Student: The target is the sulfur carrier protein CysO from Chloroflexota, and the binder is a 90-residue minibinder.

Target sequence: MAKVRLAPVLRSFAGGSKIVNAQGDTLGALLTNLYQSYPSLKEQIQPEQELSRFVNVYVDDQDVRYLQGLETPVSESATVTLLPAMAGGR

Starting design: SPPPASIKELFSYSPEKMAREAEKILREGESDNDASKLFMLLGSGSPEVLEVLRKAGKVTPKARQALREALEFYKPPELREAIERVLARQ

The predicted pose of the binder on its target:
Amino acid sequence: MAKVRLAPVLRSFAGGSKIVNAQGDTLGALLTNLYQSYPSLKEQIQPEQELSRFVNVYVDDQDVRYLQGLETPVSESATVTLLPAMAGGR
Amino acid sequence: SPPPASIKELFSYSPEKMAREAEKILREGESDNDASKLFMLLGSGSPEVLEVLRKAGKVTPKARQALREALEFYKPPELREAIERVLARQ
């Protein structure tokens, strides 16, 4: 299972957890698995089919928007990081 | 206790408001909500927030918590260096 690291603002939607486990061979599958355990995270990360523009997602240290998006491969040793994206911030 | 700051709420802040809120939390922050808001403001890319960091003196324990977490999540070298200098002065 891959590890999912949650930025502080997202932890209240996952019972206060900083790190949770999720399963999936792609980011999209992994996120669907994550939402089964924490449904309120879906509204923050992916309220529609695409990732929210208010959230950044990294597989390891690479922003998935510059990879394959929801089709980005996720290995069992990967760390997926979820954090807020502010206008003009990096 | 107040609810966690929403990601969407902070997108409405002007750069000046971002700086005022960051300065206030560094000086007076006491709650997990304060720490979460500071974390998000640090990721804004705002030059005004960066300048607040560069001038900061002693900060609260909750602000220190947010600064340490920002080092785990944010990559920009200027931001990281400013955070490290604040923490070193504590």

Where does the binder sit?

Tutor: It covers the target's Ala7, Pro8 and Val9, the strand bearing Leu83 and Pro84, and loop residues Phe54 and Met86. The site also includes charged Arg5, Arg11 and Asp61. All structures and outcomes here are computed, not measured. Each variant is built on the template, meaning the best design so far, and compared with it.

Student: The binder's loop residue Gly45 grazes target Gly89, while Glu69 in helix 5 rests on target Pro8 and forms a salt bridge with Arg11. What consequence does Gly45Ser + Glu69Trp have for binding?

Tutor: Binding is predicted to weaken, and no reliable pose emerges. Tryptophan cannot keep the salt bridge, but either replacement could be responsible.

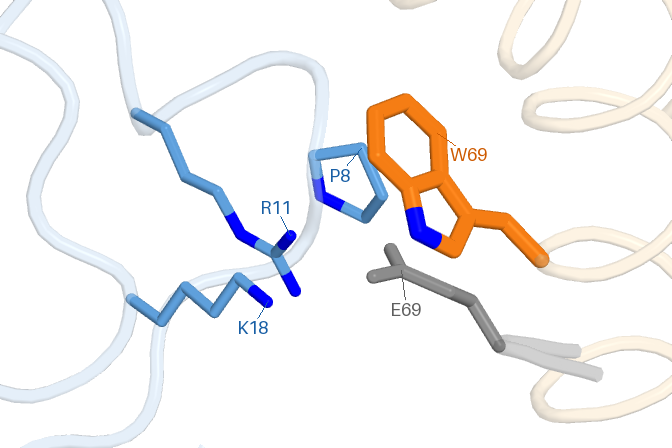
Glu69Trp is shown with the old side chain in gray, the new one in orange, and target Pro8, Arg11 and Lys18 in blue. Each close-up shows one of several predicted models, with close polar atoms joined by dashes; the text follows the consensus of the predictions, so the two can differ.

Student: Gly43, in binder helix 3, lightly touches target Met86. Suppose I claim that Gly43Met binds better than the template. Do you agree?

Tutor: I disagree; it is predicted to bind worse. Its placement is uncertain, so I can only suggest that methionine lacks room where glycine fits.

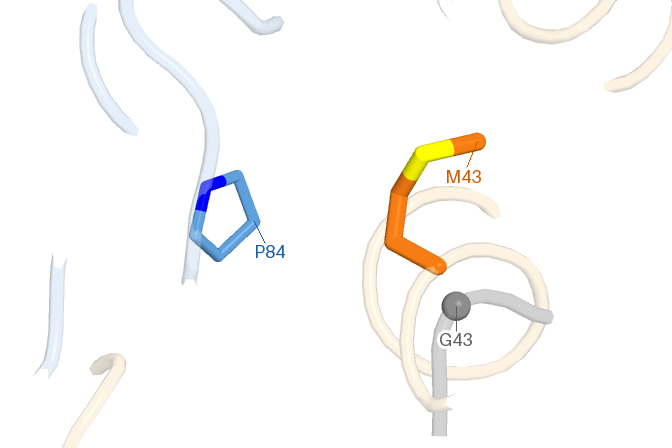
Gly43Met is shown beside target Pro84.

Student: Glu69Ser alone changes the binder residue that meets target Pro8 and Arg11. Would this variant lose grip?

Tutor: Yes, its predicted grip loosens, with no dependable pose. Serine is short and neutral, so losing the charge pair is a plausible cause.

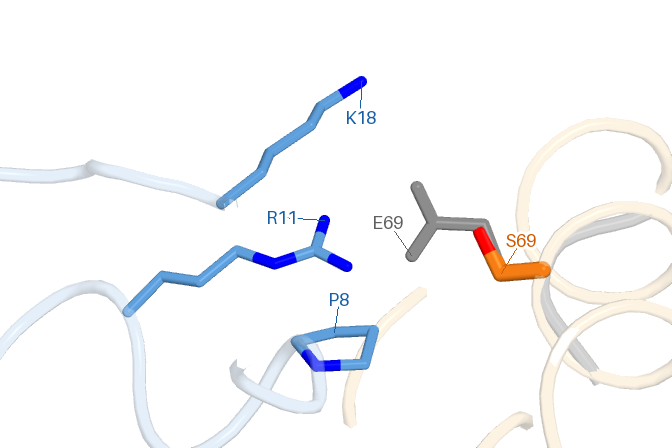
Glu69Ser is laid onto the earlier design's pose, near target Pro8, Arg11 and Lys18.

Student: Phe11 in binder helix 1 lies against target Phe54, Ala85, Met86 and Ala87, and Glu72 in helix 5 just reaches target Arg5. Does Phe11Gly + Glu72Asp improve, impair or maintain binding?

Tutor: It likely maintains predicted binding, so the template stays. Gly11 only brushes target Met86, while Asp72 gains a salt bridge and a backbone hydrogen bond to target Arg5. Either gain offsets loss, or the ring contributes little.

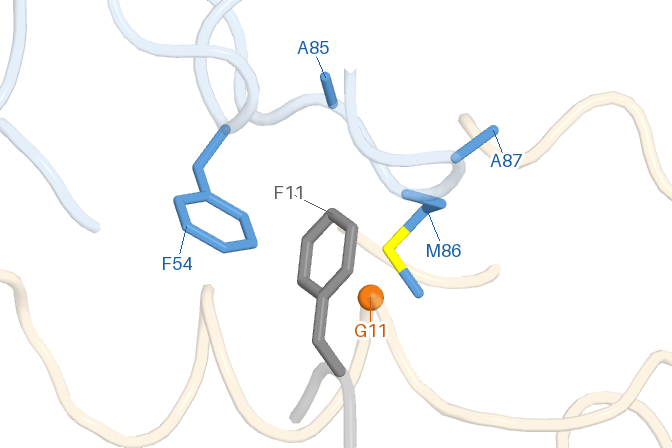
Phe11Gly is shown with target Phe54, Ala85, Met86 and Ala87.

Student: Ser36, in binder helix 3, has only glancing contact with target Pro8 and Val9. Is Ser36Asp expected to enhance or reduce affinity?

Tutor: It is expected to enhance it greatly, and this variant becomes the template. Asp36 settles against target Val9, and binder Phe39 trades target Pro84 for Leu83. The helix may seat better, though these small changes hardly explain so large a gain.

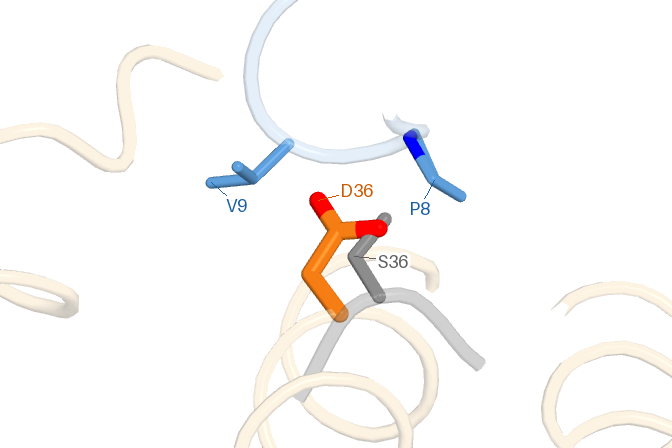
Ser36Asp is shown with target Pro8 and Val9.

Student: Binder Phe11 touches target Phe54, Ala85 and Met86, and Phe73 in helix 5 nestles among target Arg5, Leu6, Ala7, Thr81 and Leu83. Is the effect of Phe11Leu + Phe73Arg on affinity positive, negative or null?

Tutor: Strongly negative in the prediction, with no trustworthy pose. Arginine may suit that largely nonpolar patch poorly, especially beside target Arg5, but this pair does not isolate it.

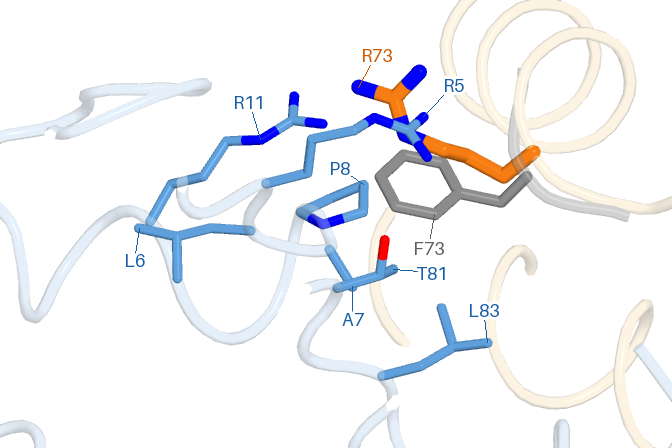
Phe73Arg is laid onto the earlier design's pose, among target Arg5, Leu6, Ala7, Thr81 and Leu83.

Student: Binder Glu69 still contacts target Pro8 and Arg11. What does Glu69Val do to binding?

Tutor: Predicted binding becomes weaker. Val69 keeps the contact with target Pro8 but loses the salt bridge, and binder Asp36 leaves target Val9. Nonpolar contact alone seems insufficient here.

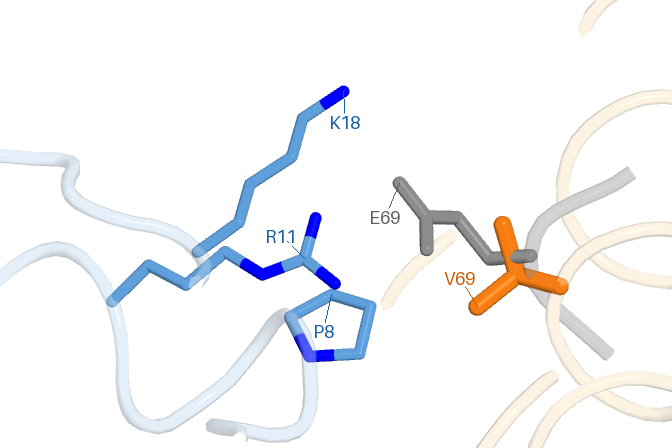
Glu69Val is shown with target Pro8, Arg11 and Lys18.

Student: Phe39, in binder helix 3, covers target Ala7, Pro8 and Leu83. Would you agree that Phe39Tyr makes a better binder?

Tutor: No, it is predicted to bind far worse. Tyr39 keeps target Pro8 and hydrogen-bonds to Arg11, but the binder shifts. Its Ile7 gains target Leu10 and Gln44, while its Lys8, Asp36 and Met40 lose target Phe54, Val9 and Pro84, respectively. Accommodating the hydroxyl probably disturbs the wider fit.

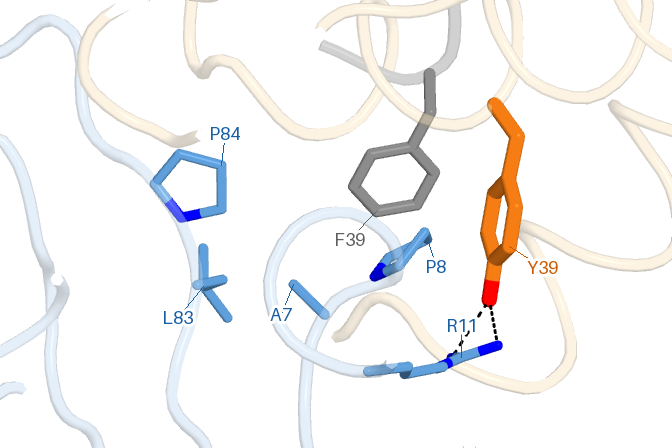
Phe39Tyr is shown with target Ala7, Pro8, Arg11, Leu83 and Pro84.

Student: Binder Gly43 skims target Met86, and binder Glu69 pairs with target Arg11. Would Gly43Ser + Glu69Arg loosen the grip?

Tutor: Yes, the modelled grip loosens greatly, and the binder has no clear placement. Arg69 might repel target Arg11, and serine might add crowding; their shares cannot be separated.

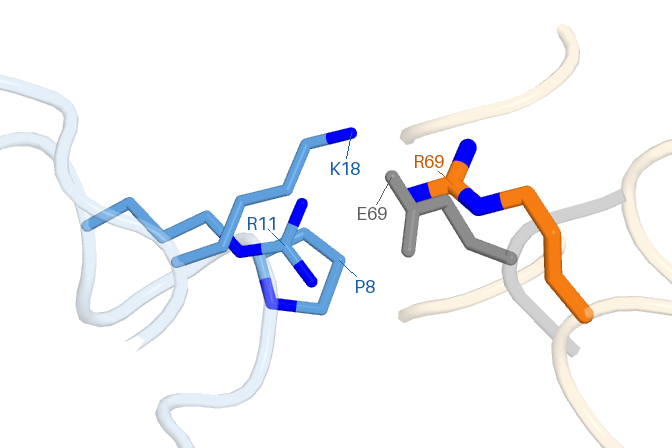
Glu69Arg is shown with target Pro8, Arg11 and Lys18.

Student: Phe39Val removes the binder's ring from target Ala7, Pro8 and Leu83. What is your estimate for binding?

Tutor: The prediction is that it impairs binding. Of those partners Val39 keeps only Pro8, and the binder shifts much as it does with tyrosine. Together, these variants suggest a need for both phenylalanine's bulk and its nonpolar tip.

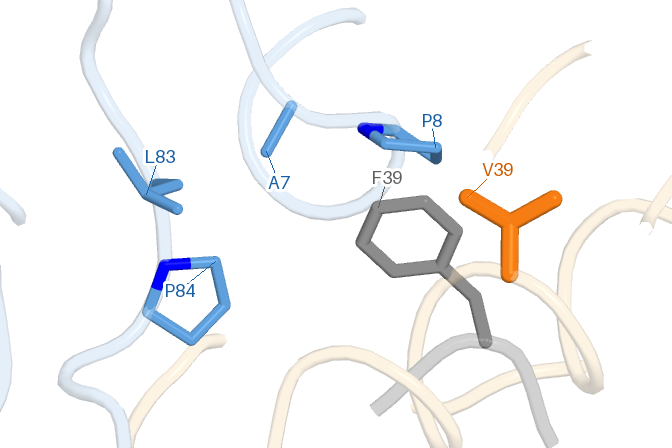
Phe39Val is shown with target Ala7, Pro8, Leu83 and Pro84.

Student: Glu69Gln puts an amide in place of the binder's acid beside target Pro8 and Arg11. Should that enhance or reduce affinity?

Tutor: It is expected to reduce it sharply. Gln69 still touches target Pro8, but the salt bridge goes, and binder Phe39 and Phe73 both lose target Leu83. Since glutamine is nearly the same size, charge appears to matter.

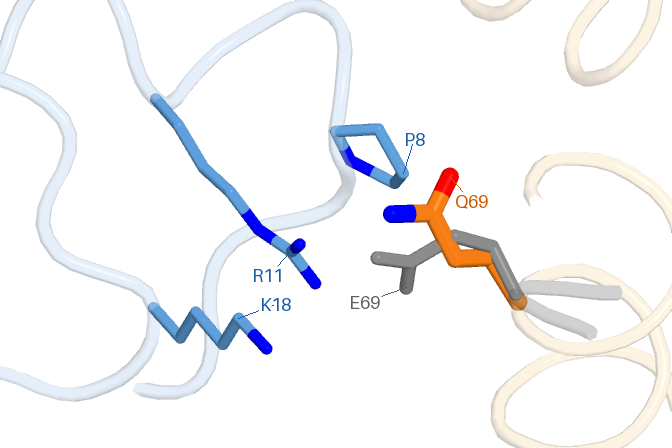
Glu69Gln is shown with target Pro8, Arg11 and Lys18.

Student: Glu69Asp puts a shorter acid at that same binder position, opposite target Arg11. Is the effect positive, negative or null?

Tutor: Negative, as computed. Asp69 touches target Pro8 yet makes no salt bridge. With one fewer methylene group, it presumably cannot bring its charge close enough.

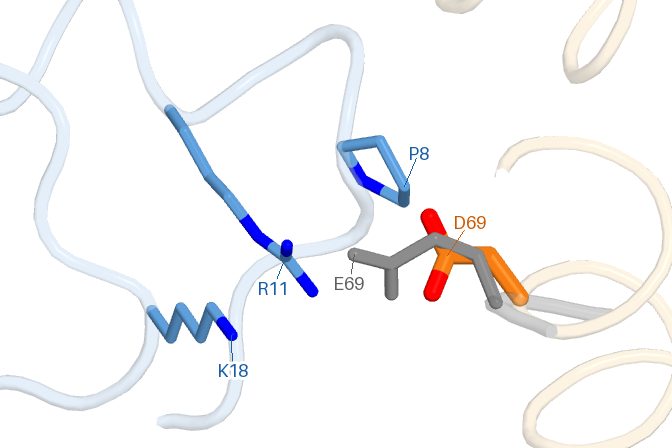
Glu69Asp is shown with target Pro8, Arg11 and Lys18.

Student: Met40, in binder helix 3, leans on target Val9, Pro84 and Met86. What follows for binding from Met40Val?

Tutor: Predicted binding becomes much stronger, and Val40 joins Asp36 in the template. Valine keeps target Val9 and Pro84. Binder Phe11 and Phe39 now reach Pro84 too, the latter giving up target Leu83, and binder Gly43 forms a backbone-to-backbone hydrogen bond with target Met86. The compact side chain may let the surfaces sit closer.

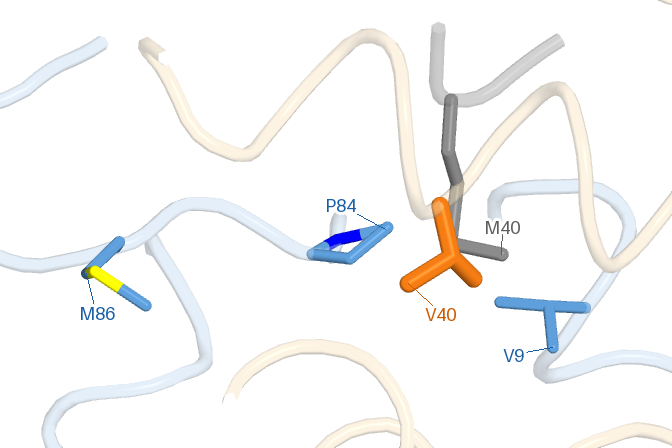
Met40Val is shown with target Val9, Pro84 and Met86.

Student: The binder's loop residue Tyr74 contacts target Leu83 and Pro84, and hydrogen-bonds to the Pro84 backbone. My claim is that Tyr74Trp binds better. Agree or disagree?

Tutor: Disagree; modelled binding is worse. Trp74 keeps both neighbours and adds target Met86, but the tyrosine's hydrogen bond disappears, as does the one from binder Gly43. The larger ring may gain contact at the expense of close fit.

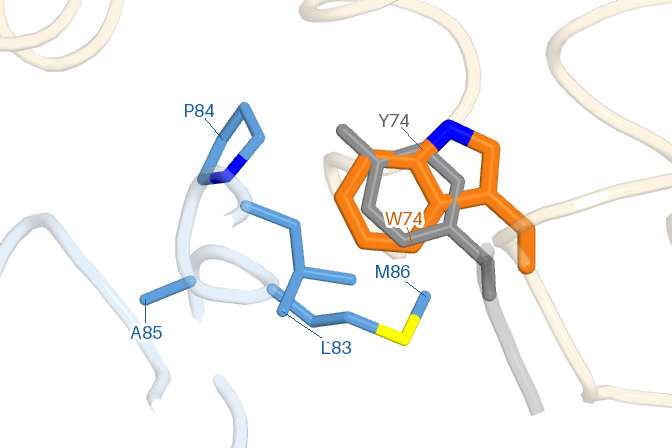
Tyr74Trp is shown with target Leu83, Pro84, Ala85 and Met86.

Student: Binder Phe11 now spans target Phe54, Pro84, Ala85 and Met86. Would Phe11Leu alone cost any grip?

Tutor: No, the predicted grip stays about the same, and the template keeps Phe11. Leu11 retains only target Phe54, and binder Gly43 and Tyr74 lose their hydrogen bonds to the target. Those bonds therefore seem dispensable, which leaves the tryptophan result partly unexplained. This also points toward Phe73Arg as the trouble in the earlier pair, albeit on a different template.

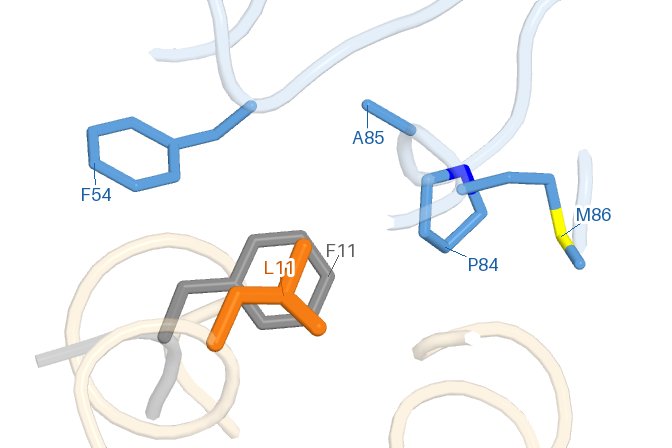
Phe11Leu is shown with target Phe54, Pro84, Ala85 and Met86.

Student: Binder Asp36 sits against target Val9. Is Asp36Met expected to be affinity-enhancing or affinity-reducing?

Tutor: It is expected to be strongly reducing. Met36 still meets target Val9, but binder Ile7 loses target Phe54 and Pro84, and binder Phe73 loses target Pro8. Aspartate outdoes both serine and methionine in the predictions, so its charge or compact shape may count for more than that one contact.

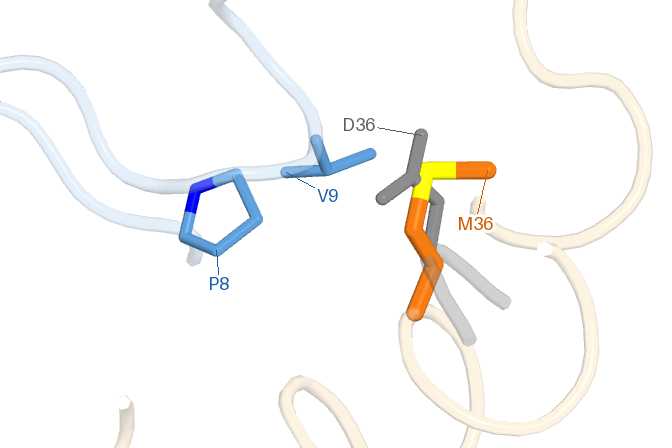
Asp36Met is shown with target Pro8 and Val9.

Student: Binder Glu69 pairs with target Arg11, and binder Phe73 touches target Arg5 through Pro8, Thr81 and Leu83. Would Glu69Arg + Phe73Met improve, impair or maintain binding?

Tutor: It is predicted to impair it greatly, leaving no reliable pose. Charge reversal and loss of the ring could each contribute.

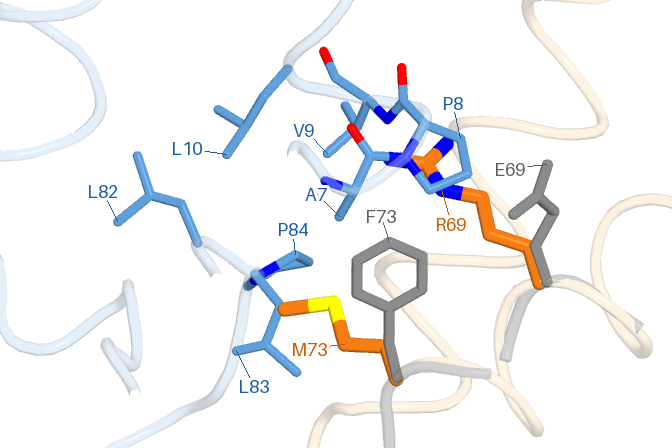
Glu69Arg + Phe73Met is laid onto the earlier design's pose, near target Ala7, Pro8, Val9, Leu83 and Pro84.

Student: Ala5, in a binder loop, grazes target Val9, and binder Glu72 now has a backbone hydrogen bond to target Arg5. Is the effect of Ala5Leu + Glu72Pro positive, negative or null?

Tutor: The computed effect is very negative. Leu5 makes fuller contact with target Val9, but Pro72 loses the hydrogen bond, and binder Tyr74 no longer lies against target Pro84. Proline may distort helix 5, though neither replacement is assessed alone.

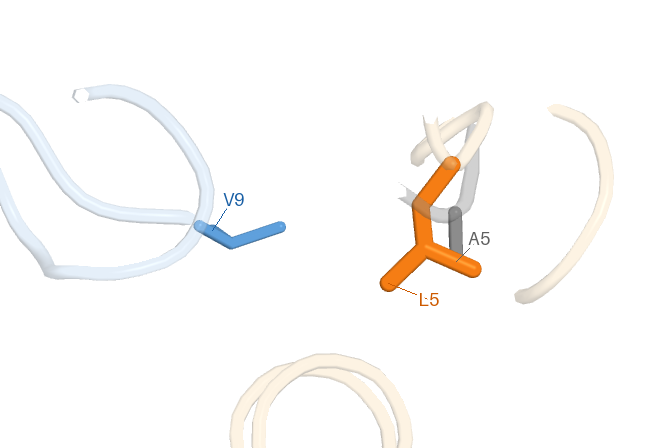
Ala5Leu is shown beside target Val9.

Student: In the binder loop after helix 5, Lys75 touches target Tyr58 and forms a salt bridge with Asp61, while Pro76 rests on target Arg90. What consequence does Lys75Arg + Pro76Asn have?

Tutor: Binding is predicted to strengthen, making this the template. Arg75 keeps lysine's contacts, presses against target Asp61 and hydrogen-bonds to its backbone, and adds a backbone-to-backbone bond with target Arg90. Asn76 only brushes that arginine. The broader charged head of Arg75 may help, as may a loop freed of proline, so the credit belongs to the pair.

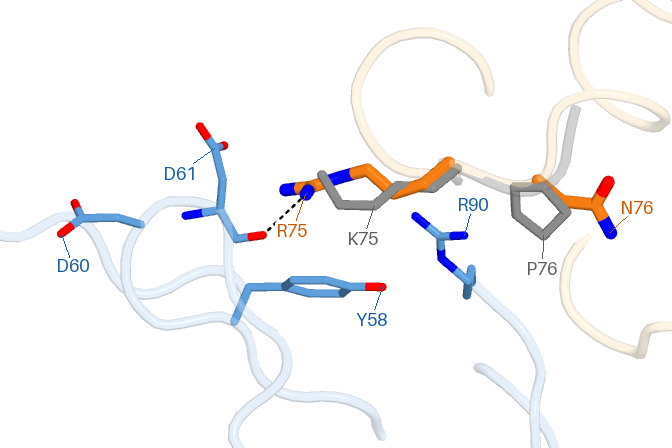
Lys75Arg + Pro76Asn is shown with target Tyr58, Asp60, Asp61 and Arg90.

Student: Which design comes out best overall?

Tutor: The one carrying Ser36Asp + Met40Val + Lys75Arg + Pro76Asn. It is predicted to bind far better than the starting design, with a confidently modelled interface.

Final design: SPPPASIKELFSYSPEKMAREAEKILREGESDNDADKLFVLLGSGSPEVLEVLRKAGKVTPKARQALREALEFYRNPELREAIERVLARQ

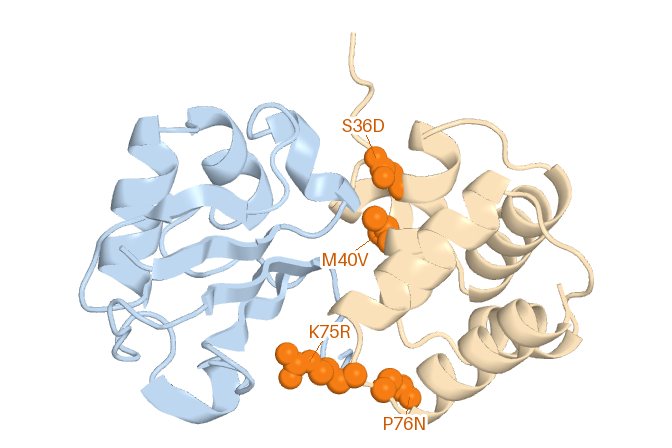
The final complex shows the target in pale blue, the binder in pale orange, and side chains that differ from the start as orange spheres.

Student: What does this target want from a binder?

Tutor: The predictions favor a closely fitted nonpolar core over target Ala7, Pro8, Val9, Leu83 and Pro84, built from phenylalanines at binder positions 39 and 73, a compact valine at 40, and tyrosine rather than tryptophan at 74. The case for Phe73 rests on its contacts and on paired replacements.

Around that core, they favor aspartate at binder position 36, glutamate at 69 with both the charge and the reach for target Arg11, and Arg75 with Asn76 facing target Asp61 and Arg90. Binder position 11 tolerates a smaller side chain. They disfavor methionine at 36 or 43, tyrosine or valine at 39, every alternative tried at 69, and possibly proline at 72.